# Minibinder variants against 8-oxo-dGTP diphosphatase

Target, 8-oxo-dGTP diphosphatase: MVGAAILDSVEQPTRVLAAQRAYPPALSGLWEFPGGKQEPGESAQDALVRECREELDVDVVLLDEVTPPAPEGWPLAGTAVMRVFVAVVTDAPTMDDAAGDPEALVRVGEDHLAVRWLPLADPAQILGLPWIPADLPIVAALLEMLRTE

Starting binder, 67 residues: QNKKSFKKFIKKEYLKNFKKLYEFFNEKIDKAIENGESDDEIIEIIEVFIENMSLLIEFLKIYFKKQ

The two are predicted to dock like this:
């Protein structure tokens, strides 16, 4: 599994994107990093770029990985692992039309109910979302990584 | 920029999330029963609940254990 911590800017990030799960019914309404499964022969990076296009209709550039506790990734429920990369939107065709409205940077596909741009200046608002439990330690690590602060 | 203050803040937020998730899954179970969903569907929700709460507990143990 791969996930993206999408920031609104490279140089002066102020927000990070969270996505609200639509599936499965037992998890519908919880929040996560957008992403998905790697396909056979696909690198983690290529998978994540593809998933961002499919789920959010955006092109992203990947930056640093949010360092997992083990080389294979962050543990998920069951036996799966996830790798999470910081990413930024490179080409948003609506950026000029969406000036001052960060929600216009992405379009929500059928895998998610909604997206939310969360303020990095307010970690309580970020951590206060009902995250999928597997993502909480990743959110905390992201906030430590980005804290220059 | 107090690193110990940030860790204490994260710990508090993890505990709040435990309470939120507990309520979230209980509500899912209640609605499944109300809607007359099959035994297999209700058991699946309970299995997902137990798996996710167990994972959150393991993260709390790791996070509280460090420093």
């Amino acid at each position: 599994m791969v996930g993206a911590a999408i920031l609104d800017s490279v140089e002066q990030p102020t927000r990070v994107l969270a996505a609200q799960r639509a599936y499965p019914p037992a998890l519908s309404g919880l929040w996560e990093f957008p992403g998905g499964k790697q396909e056979p022969g696909e690198s983690a990076q290529d998978a994540l770029v593809r998933e961002c296009r499919e789920e959010l209709d955006v092109d992203v550039v990947l930056l640093d990985e949010v360092t997992p506790p083990a080389p294979e990734g962050w543990p998920l429920a069951g036996t799966a692992v996830m790798r999470v990369f910081v990413a930024v939107v490179t080409d948003a065709p609506t950026m000029d039309d969406a000036a001052g409205d960060p929600e216009a940077l992405v379009r929500v596909g059928e895998d998610h109910l909604a997206v939310r741009w969360l303020p990095l200046a307010d970690p309580a608002q970020i951590l206060g979302l009902p995250w999928i439990p597997a993502d909480l330690p990743i959110v905390a690590a992201l906030l430590e990584m980005l804290r220059t602060e | 920029q107090n690193k110990k203050s940030f860790k204490k803040f994260i710990k508090k937020e993890y505990l709040k999330n435990f309470k939120k998730l507990y309520e979230f899954f209980n509500e899912k179970i209640d609605k499944a029963i109300e809607n007359g969903e099959s035994d297999d569907e209700i058991i699946e929700i309970i299995e997902v609940f137990i798996e996710n709460m167990s994972l959150l507990i393991e993260f709390l143990k790791i996070y509280f254990k460090k420093q």

The site was largely nonpolar, and the binder met it with two helices. The first ran from the target's Leu143 and Ala140, past Leu127 and Leu136, to the Pro25–Leu30 segment. The second lay against the target's Ala26, Ala77, Pro133 and Pro137.

All structures and binding effects described here came from computation, not experiment. Each variant carried replacements in the incumbent, the best binder up to that point, and was compared with it.

## I10D and F24W

Predicted binding was weaker. Binder Ile10 had rested against the target's Leu127 and Ala140, whereas Asp10 made no lasting contact, and nearby Phe6 lost part of its footing. Binder Trp24 reached further than phenylalanine, adding target Leu27, Pro130 and a hydrogen bond to the Ser28 backbone. Placing a charge beside nonpolar surface probably outweighed that gain.

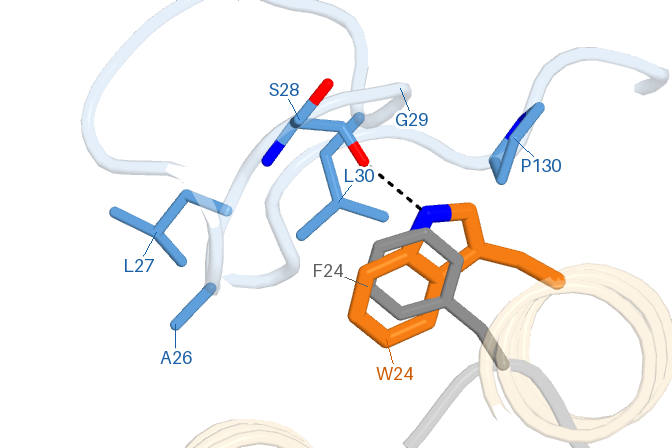
F24W beside target Leu27, Ser28, Leu30 and Pro130, with the old side chain gray, the new one orange and target residues blue. These views use one predicted model apiece and draw its polar contacts as dashes; the discussion ignores those that don't recur across predictions.

## E13H and L55V

Predicted affinity was essentially unchanged, so the incumbent stayed. Binder His13 kept the glutamate's contact with target Leu127 and added Ala124. The shorter Val55 traded target Leu76 for Pro133 while holding Ala77 and Ala134. Both may have been tolerated, or their effects may have cancelled.

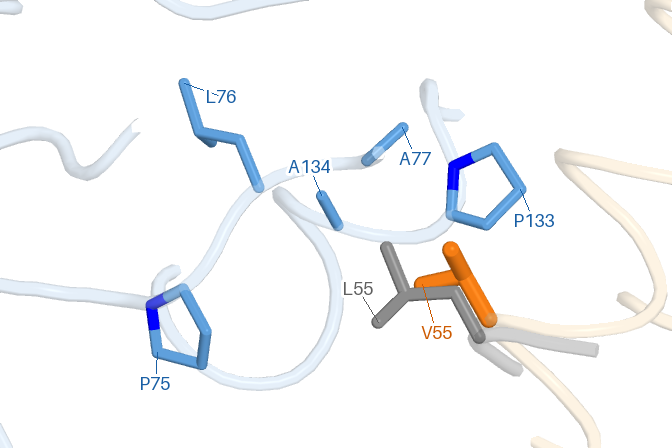
L55V with target Leu76, Ala77, Pro133 and Ala134.

## I45H and N52E

Predicted affinity increased, and this variant became the incumbent. Binder Ile45 had only grazed the target's Ala26, but His45 lay against both Pro25 and Ala26. Binder Glu52 kept the asparagine's contact with target Pro133 and hydrogen-bonded to the Ala134 backbone, as suits a carboxylate near an amide NH. Either replacement could have supplied the gain.

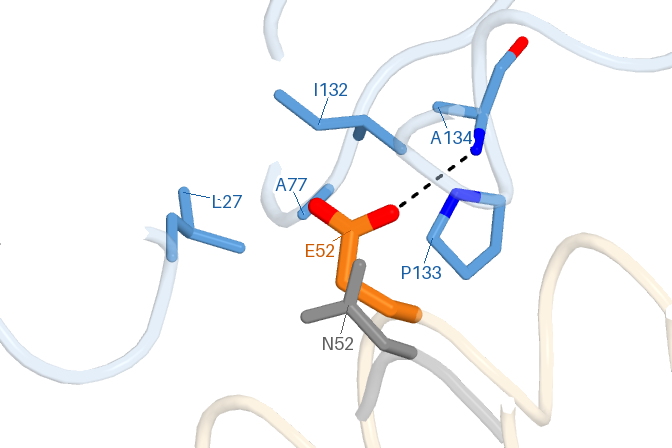
N52E with target Leu27, Ile132, Pro133 and Ala134.

## F25A and F59Y

This pair weakened predicted binding. Binder Phe25 had covered the target's Leu27, Leu30 and Pro133, which alanine was too short to reach. Binder Tyr59 added target Pro69 and Pro75 to the phenylalanine's Trp74 and Pro137. The lost hydrophobic cover was a plausible cause, although the tyrosine may also have cost something.

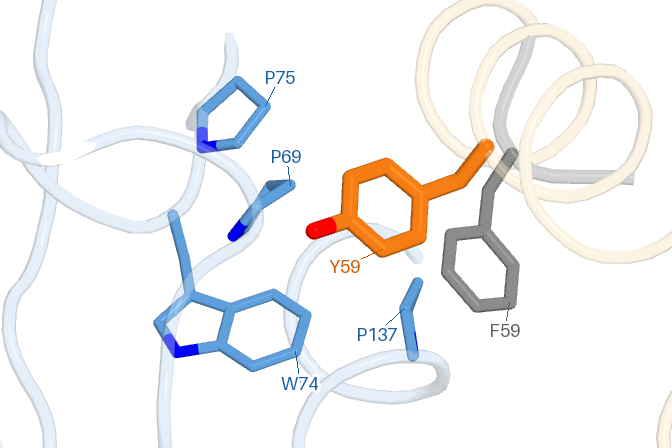
F59Y with target Pro69, Trp74, Pro75 and Pro137.

## K20L and F25M

Predicted affinity decreased. Binder Leu20 touched the target's Pro130 but could not make the lysine's hydrogen bond to the Gly128 backbone. Binder Met25, like alanine before it, failed to hold the phenylalanine's contacts, suggesting that a rigid ring suited this spot better than a small or flexible side chain.

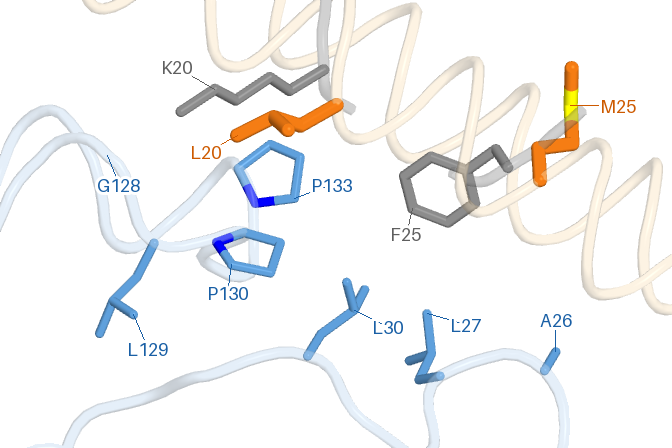
F25M and K20L with target Leu27, Leu30, Gly128, Pro130 and Pro133.

## F24G and E52A

Predicted binding was much weaker, and the binder could not be placed reliably. The replacements removed the binder's Phe24 ring from target Leu30 and its Glu52 carboxylate from beside Pro133 and Ala134. Glycine also tends to destabilize helices, so the binder's own shape may have suffered.

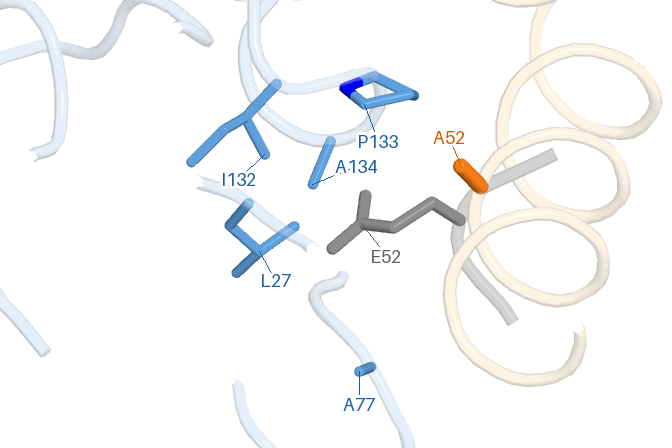
E52A with target Leu27, Pro133 and Ala134.

## E13D and E52K

Predicted affinity fell sharply, leaving no trustworthy model of the complex. Binder Glu13 had leaned on the target's Leu127, and aspartate offered less reach. Lysine at binder position 52 reversed the charge and could not accept a hydrogen bond from the target's Ala134 backbone. The two effects could not be separated.

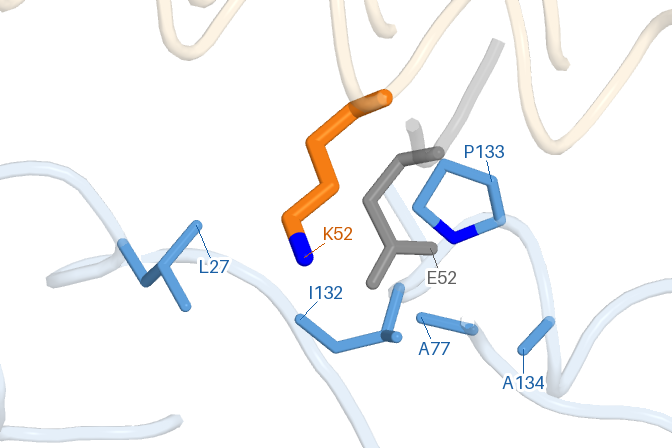
E52K with target Ile132, Pro133 and Ala134.

## F9I and F59I

Predicted binding became much stronger, and both isoleucines were carried forward. Binder Ile9 retained only target Ala124, giving up Pro123 and Leu127. Binder Ile59 exchanged target Trp74 for Pro133 and kept Pro137. Meanwhile, binder Glu52 lost its hydrogen bond and settled against target Leu27. The contacts did not explain so large a gain, though smaller side chains may have let the helices seat better.

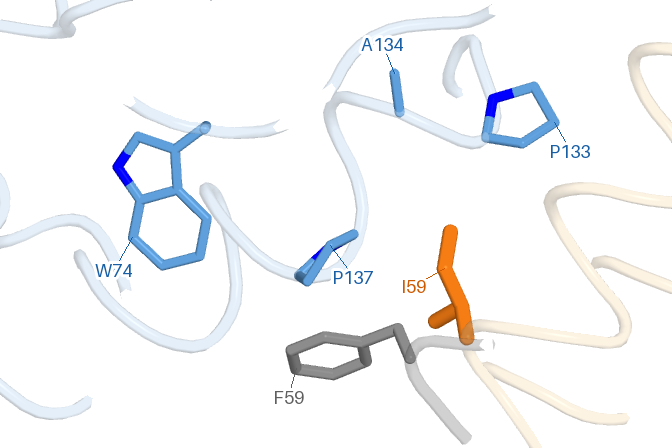
F59I with target Trp74, Pro133 and Pro137.

## E13D and Y14E

A large decrease in predicted affinity followed. Binder Asp13 only brushed the target's Leu127, where glutamate had engaged both it and Ala124. Binder Glu14 kept the tyrosine's contact with target Leu136 but lost Ala140, and binder Phe6 shed much of its contact too. Carboxylates held close to this nonpolar face probably fitted it poorly.

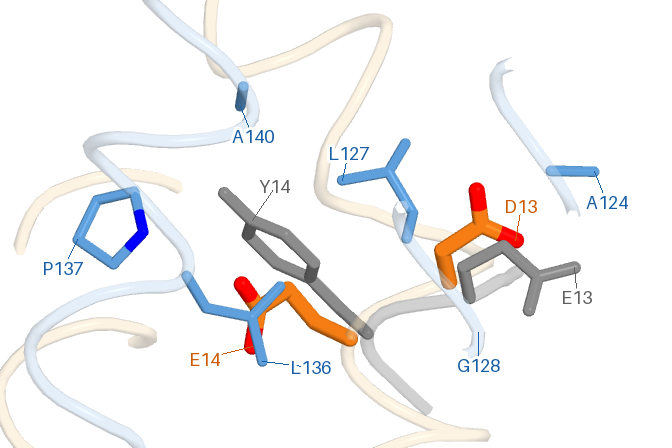
Y14E and E13D with target Ala124, Leu127, Leu136 and Ala140.

## N2F, F6Y, L21G and K28F

Predicted binding was far weaker, with no dependable bound arrangement. In the incumbent, binder Asn2 had bonded through its backbone to target Arg147, and binder Phe6 had lain against Pro123, Leu143, Glu144 and Arg147. Binder Leu21 had covered target Leu30, Pro130 and Pro133, while binder Lys28 bonded to the Pro25 and Ser28 backbone. Losing the leucine and the lysine's amino group was plausibly costly, but no single cause could be assigned.

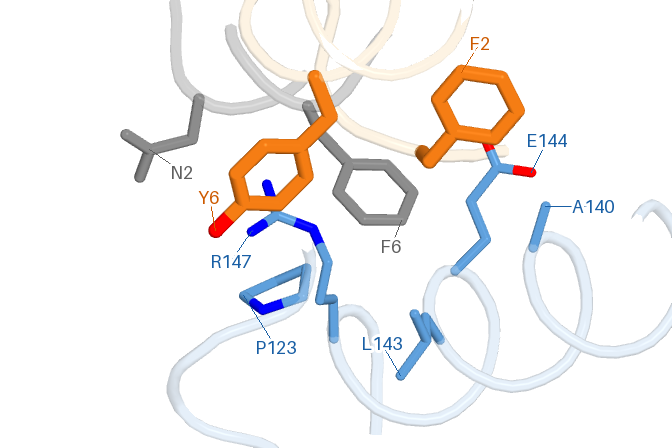
F6Y and N2F near target Pro123, Leu143, Glu144 and Arg147, with the variant laid onto the earlier design's pose.

## K28H and L55V

Predicted binding weakened. Binder His28 kept a hydrogen bond to the target's Ser28 backbone but lost the lysine's bond to Pro25. Binder Val55 touched the same target residues as leucine: Ala77, Pro133 and Ala134. Since valine had appeared earlier without a net penalty, histidine was the likelier cause, although the incumbent had changed in between.

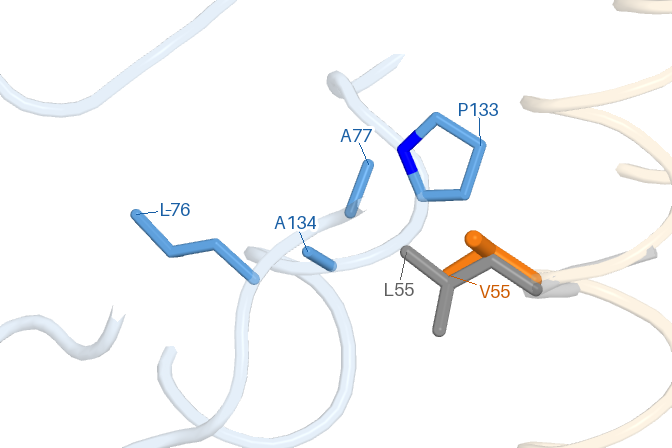
L55V with target Ala77, Pro133 and Ala134.

## Q1M, K16E, I46A and Y63E

Predicted affinity rose, and all four replacements entered the incumbent. Binder Met1 formed a backbone hydrogen bond to target Arg147, which Gln1 had not. Binder positions 16, 46 and 63 had no persistent target contact before or after. A more negative charge or altered helix packing might have contributed, but the contacts explained little.

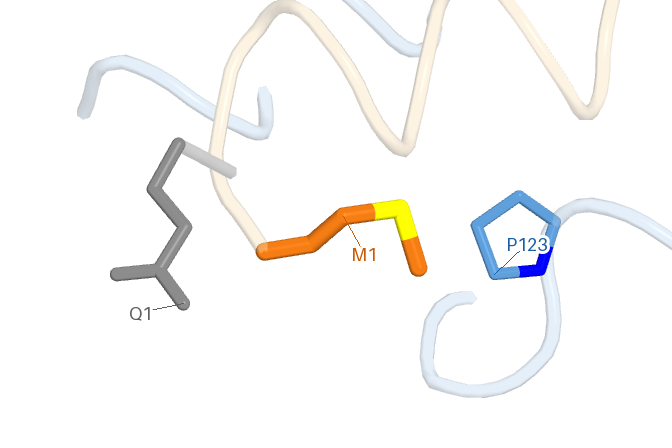
Q1M near target Pro123, with the old binder laid onto the new pose.

## N17I and E52P

Predicted affinity dropped steeply, and the binder's position became uncertain. Binder Asn17 had touched target Leu136 and hydrogen-bonded to the Leu127 backbone, a bond that isoleucine's side chain cannot make. Proline replaced the binder glutamate that had lain against target Leu27 and Pro133, and may well have distorted the second helix.

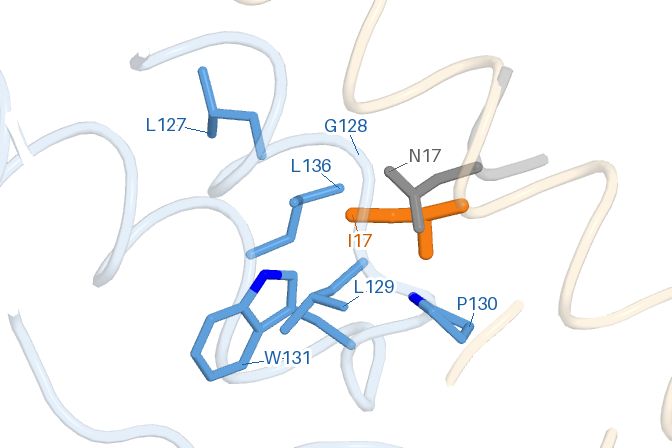
N17I with target Leu127, Gly128 and Leu136, with the variant laid onto the earlier design's pose.

## I9E and E51Q

The variant had much weaker predicted binding. Binder Glu9 scarcely reached target Ala124, and binder Gln51 scarcely reached Ala77, where their predecessors had been in steady contact. A charge probably suited the alanine's methyl group less well than isoleucine had, but these small contact losses did not fully account for the drop.

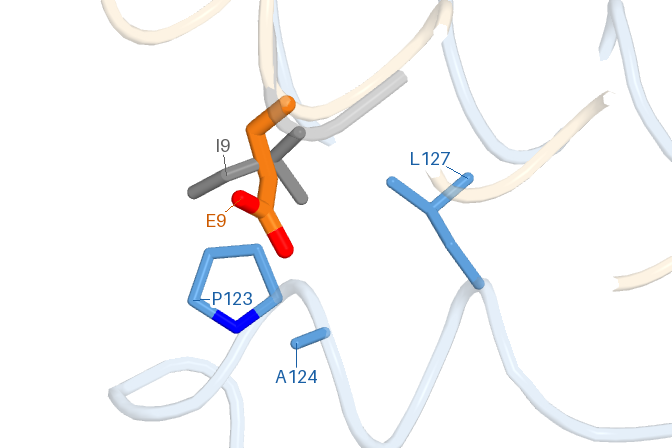
I9E with target Pro123, Ala124 and Leu127.

## K28L and L55W

Predicted affinity decreased greatly. Binder Leu28 touched target Ala26 but gave up the lysine's backbone hydrogen bonds. Binder Trp55 lay against target Pro75, Leu76 and Pro133, losing the leucine's Ala77 and Ala134. Contacts also shifted along the binder's first helix, suggesting that the bulky ring, the missing bonds or both had disturbed its seating.

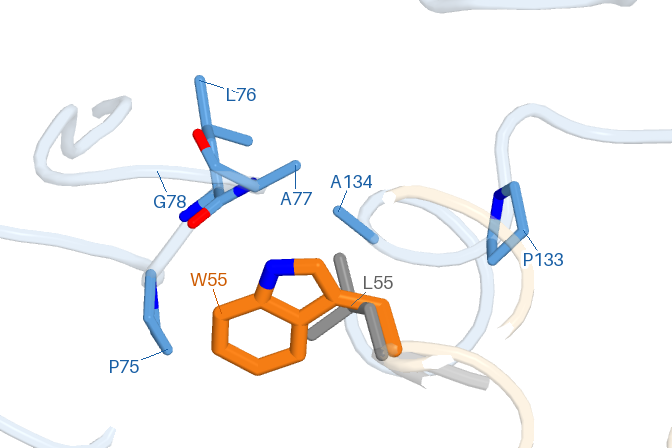
L55W with target Pro75, Leu76, Ala77, Pro133 and Ala134.

## M1Q and L21I

Predicted binding was weaker than the incumbent's. Restoring binder Gln1 removed the backbone bond to target Arg147. Binder Ile21 kept target Pro130 but lost Leu30 and Pro133. Isoleucine branches closer to the backbone than leucine, which may have kept it from spanning that patch.

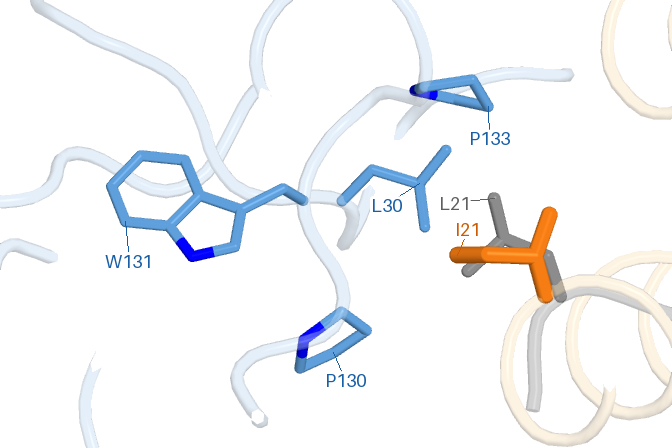
L21I with target Leu30, Pro130 and Pro133.

## K28E and I59L

These replacements lowered predicted affinity. Binder Glu28 only skimmed target Pro25 and lost the lysine's hydrogen bonds, as expected if those required a donor facing backbone carbonyls. Binder Leu59 kept the isoleucine's contacts with target Pro133 and Pro137, so the charge reversal was the more likely cause.

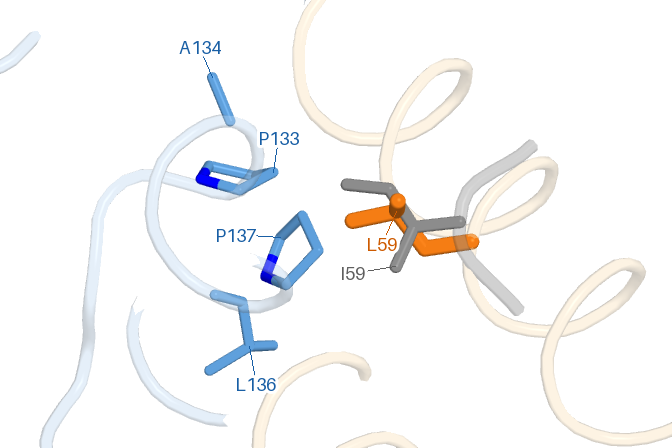
I59L with target Pro133, Ala134 and Pro137.

## I10W and L21N

Predicted binding weakened greatly. Binder Trp10 left the isoleucine's partner, target Ala140, for Pro123, Leu127 and Leu143. Binder Asn21 hydrogen-bonded to the target's Trp131 backbone and kept Pro133, but lost Leu30 and Pro130. The new contacts apparently did not repay the loss of well-fitted aliphatic side chains.

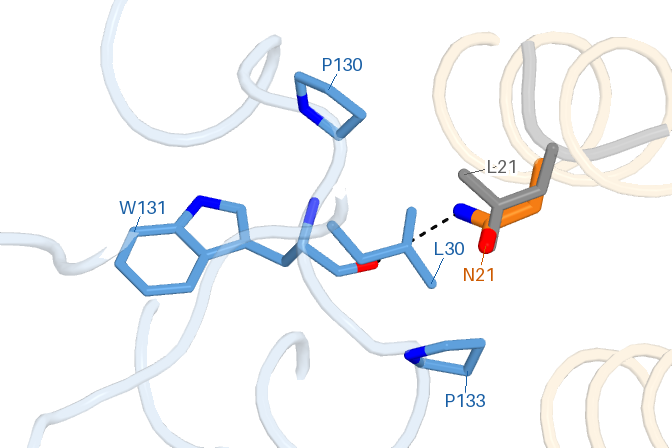
L21N with target Leu30, Pro130, Trp131 and Pro133.

## The resulting design

The best design carried Q1M, F9I, K16E, I45H, I46A, N52E, F59I and Y63E. Its interface was modelled with confidence, and its predicted binding was much stronger than the starting binder's.

Final sequence: MNKKSFKKIIKKEYLENFKKLYEFFNEKIDKAIENGESDDEIIEHAEVFIEEMSLLIEILKIEFKKQ

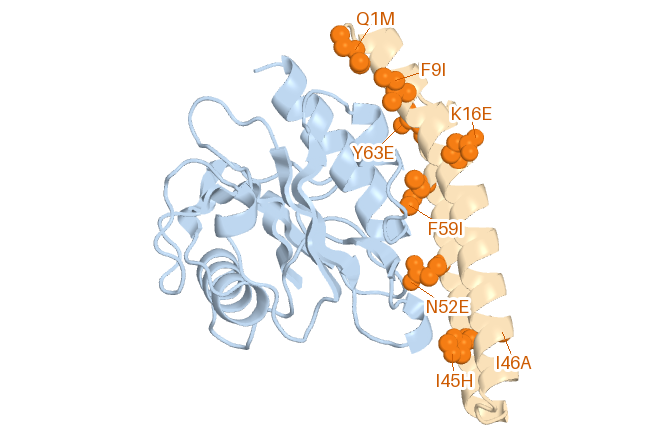
The final complex, with the target pale blue, the binder pale orange and side chains that differ from the start as orange spheres.

## What the predictions favored

Because replacements came in groups, the preferences at individual positions remained inferences.

Along the binder's first helix, the predictions favored nonpolar side chains of matching size: Phe6 against target Leu143, Ile9 against Ala124, Ile10 and Tyr14 around Ala140, and Leu21 across Leu30, Pro130 and Pro133. The binder's Phe24 and Phe25 rings covered target Leu30 and Leu27.

The favored polar contacts were with the target's backbone: binder Asn17 to Leu127, Lys20 to Gly128, and Lys28 to Pro25 and Ser28. These positions appeared to need hydrogen-bond donors, and every variant that replaced binder Lys28 had weaker predicted binding.

On the binder's second helix, the predictions favored His45 by target Pro25 and Ala26, Glu52 by Leu27 and Pro133, and medium-sized aliphatic residues at 55 and 59 over the target's Pro133–Pro137 stretch.

They disfavored variants with acidic residues at binder positions 9, 10 or 14, aspartate at 13, glycine or proline within the helices, or tryptophan at 10 or 55. Against this target, fitted nonpolar side chains and well-placed donors appeared to matter more than simply touching more residues.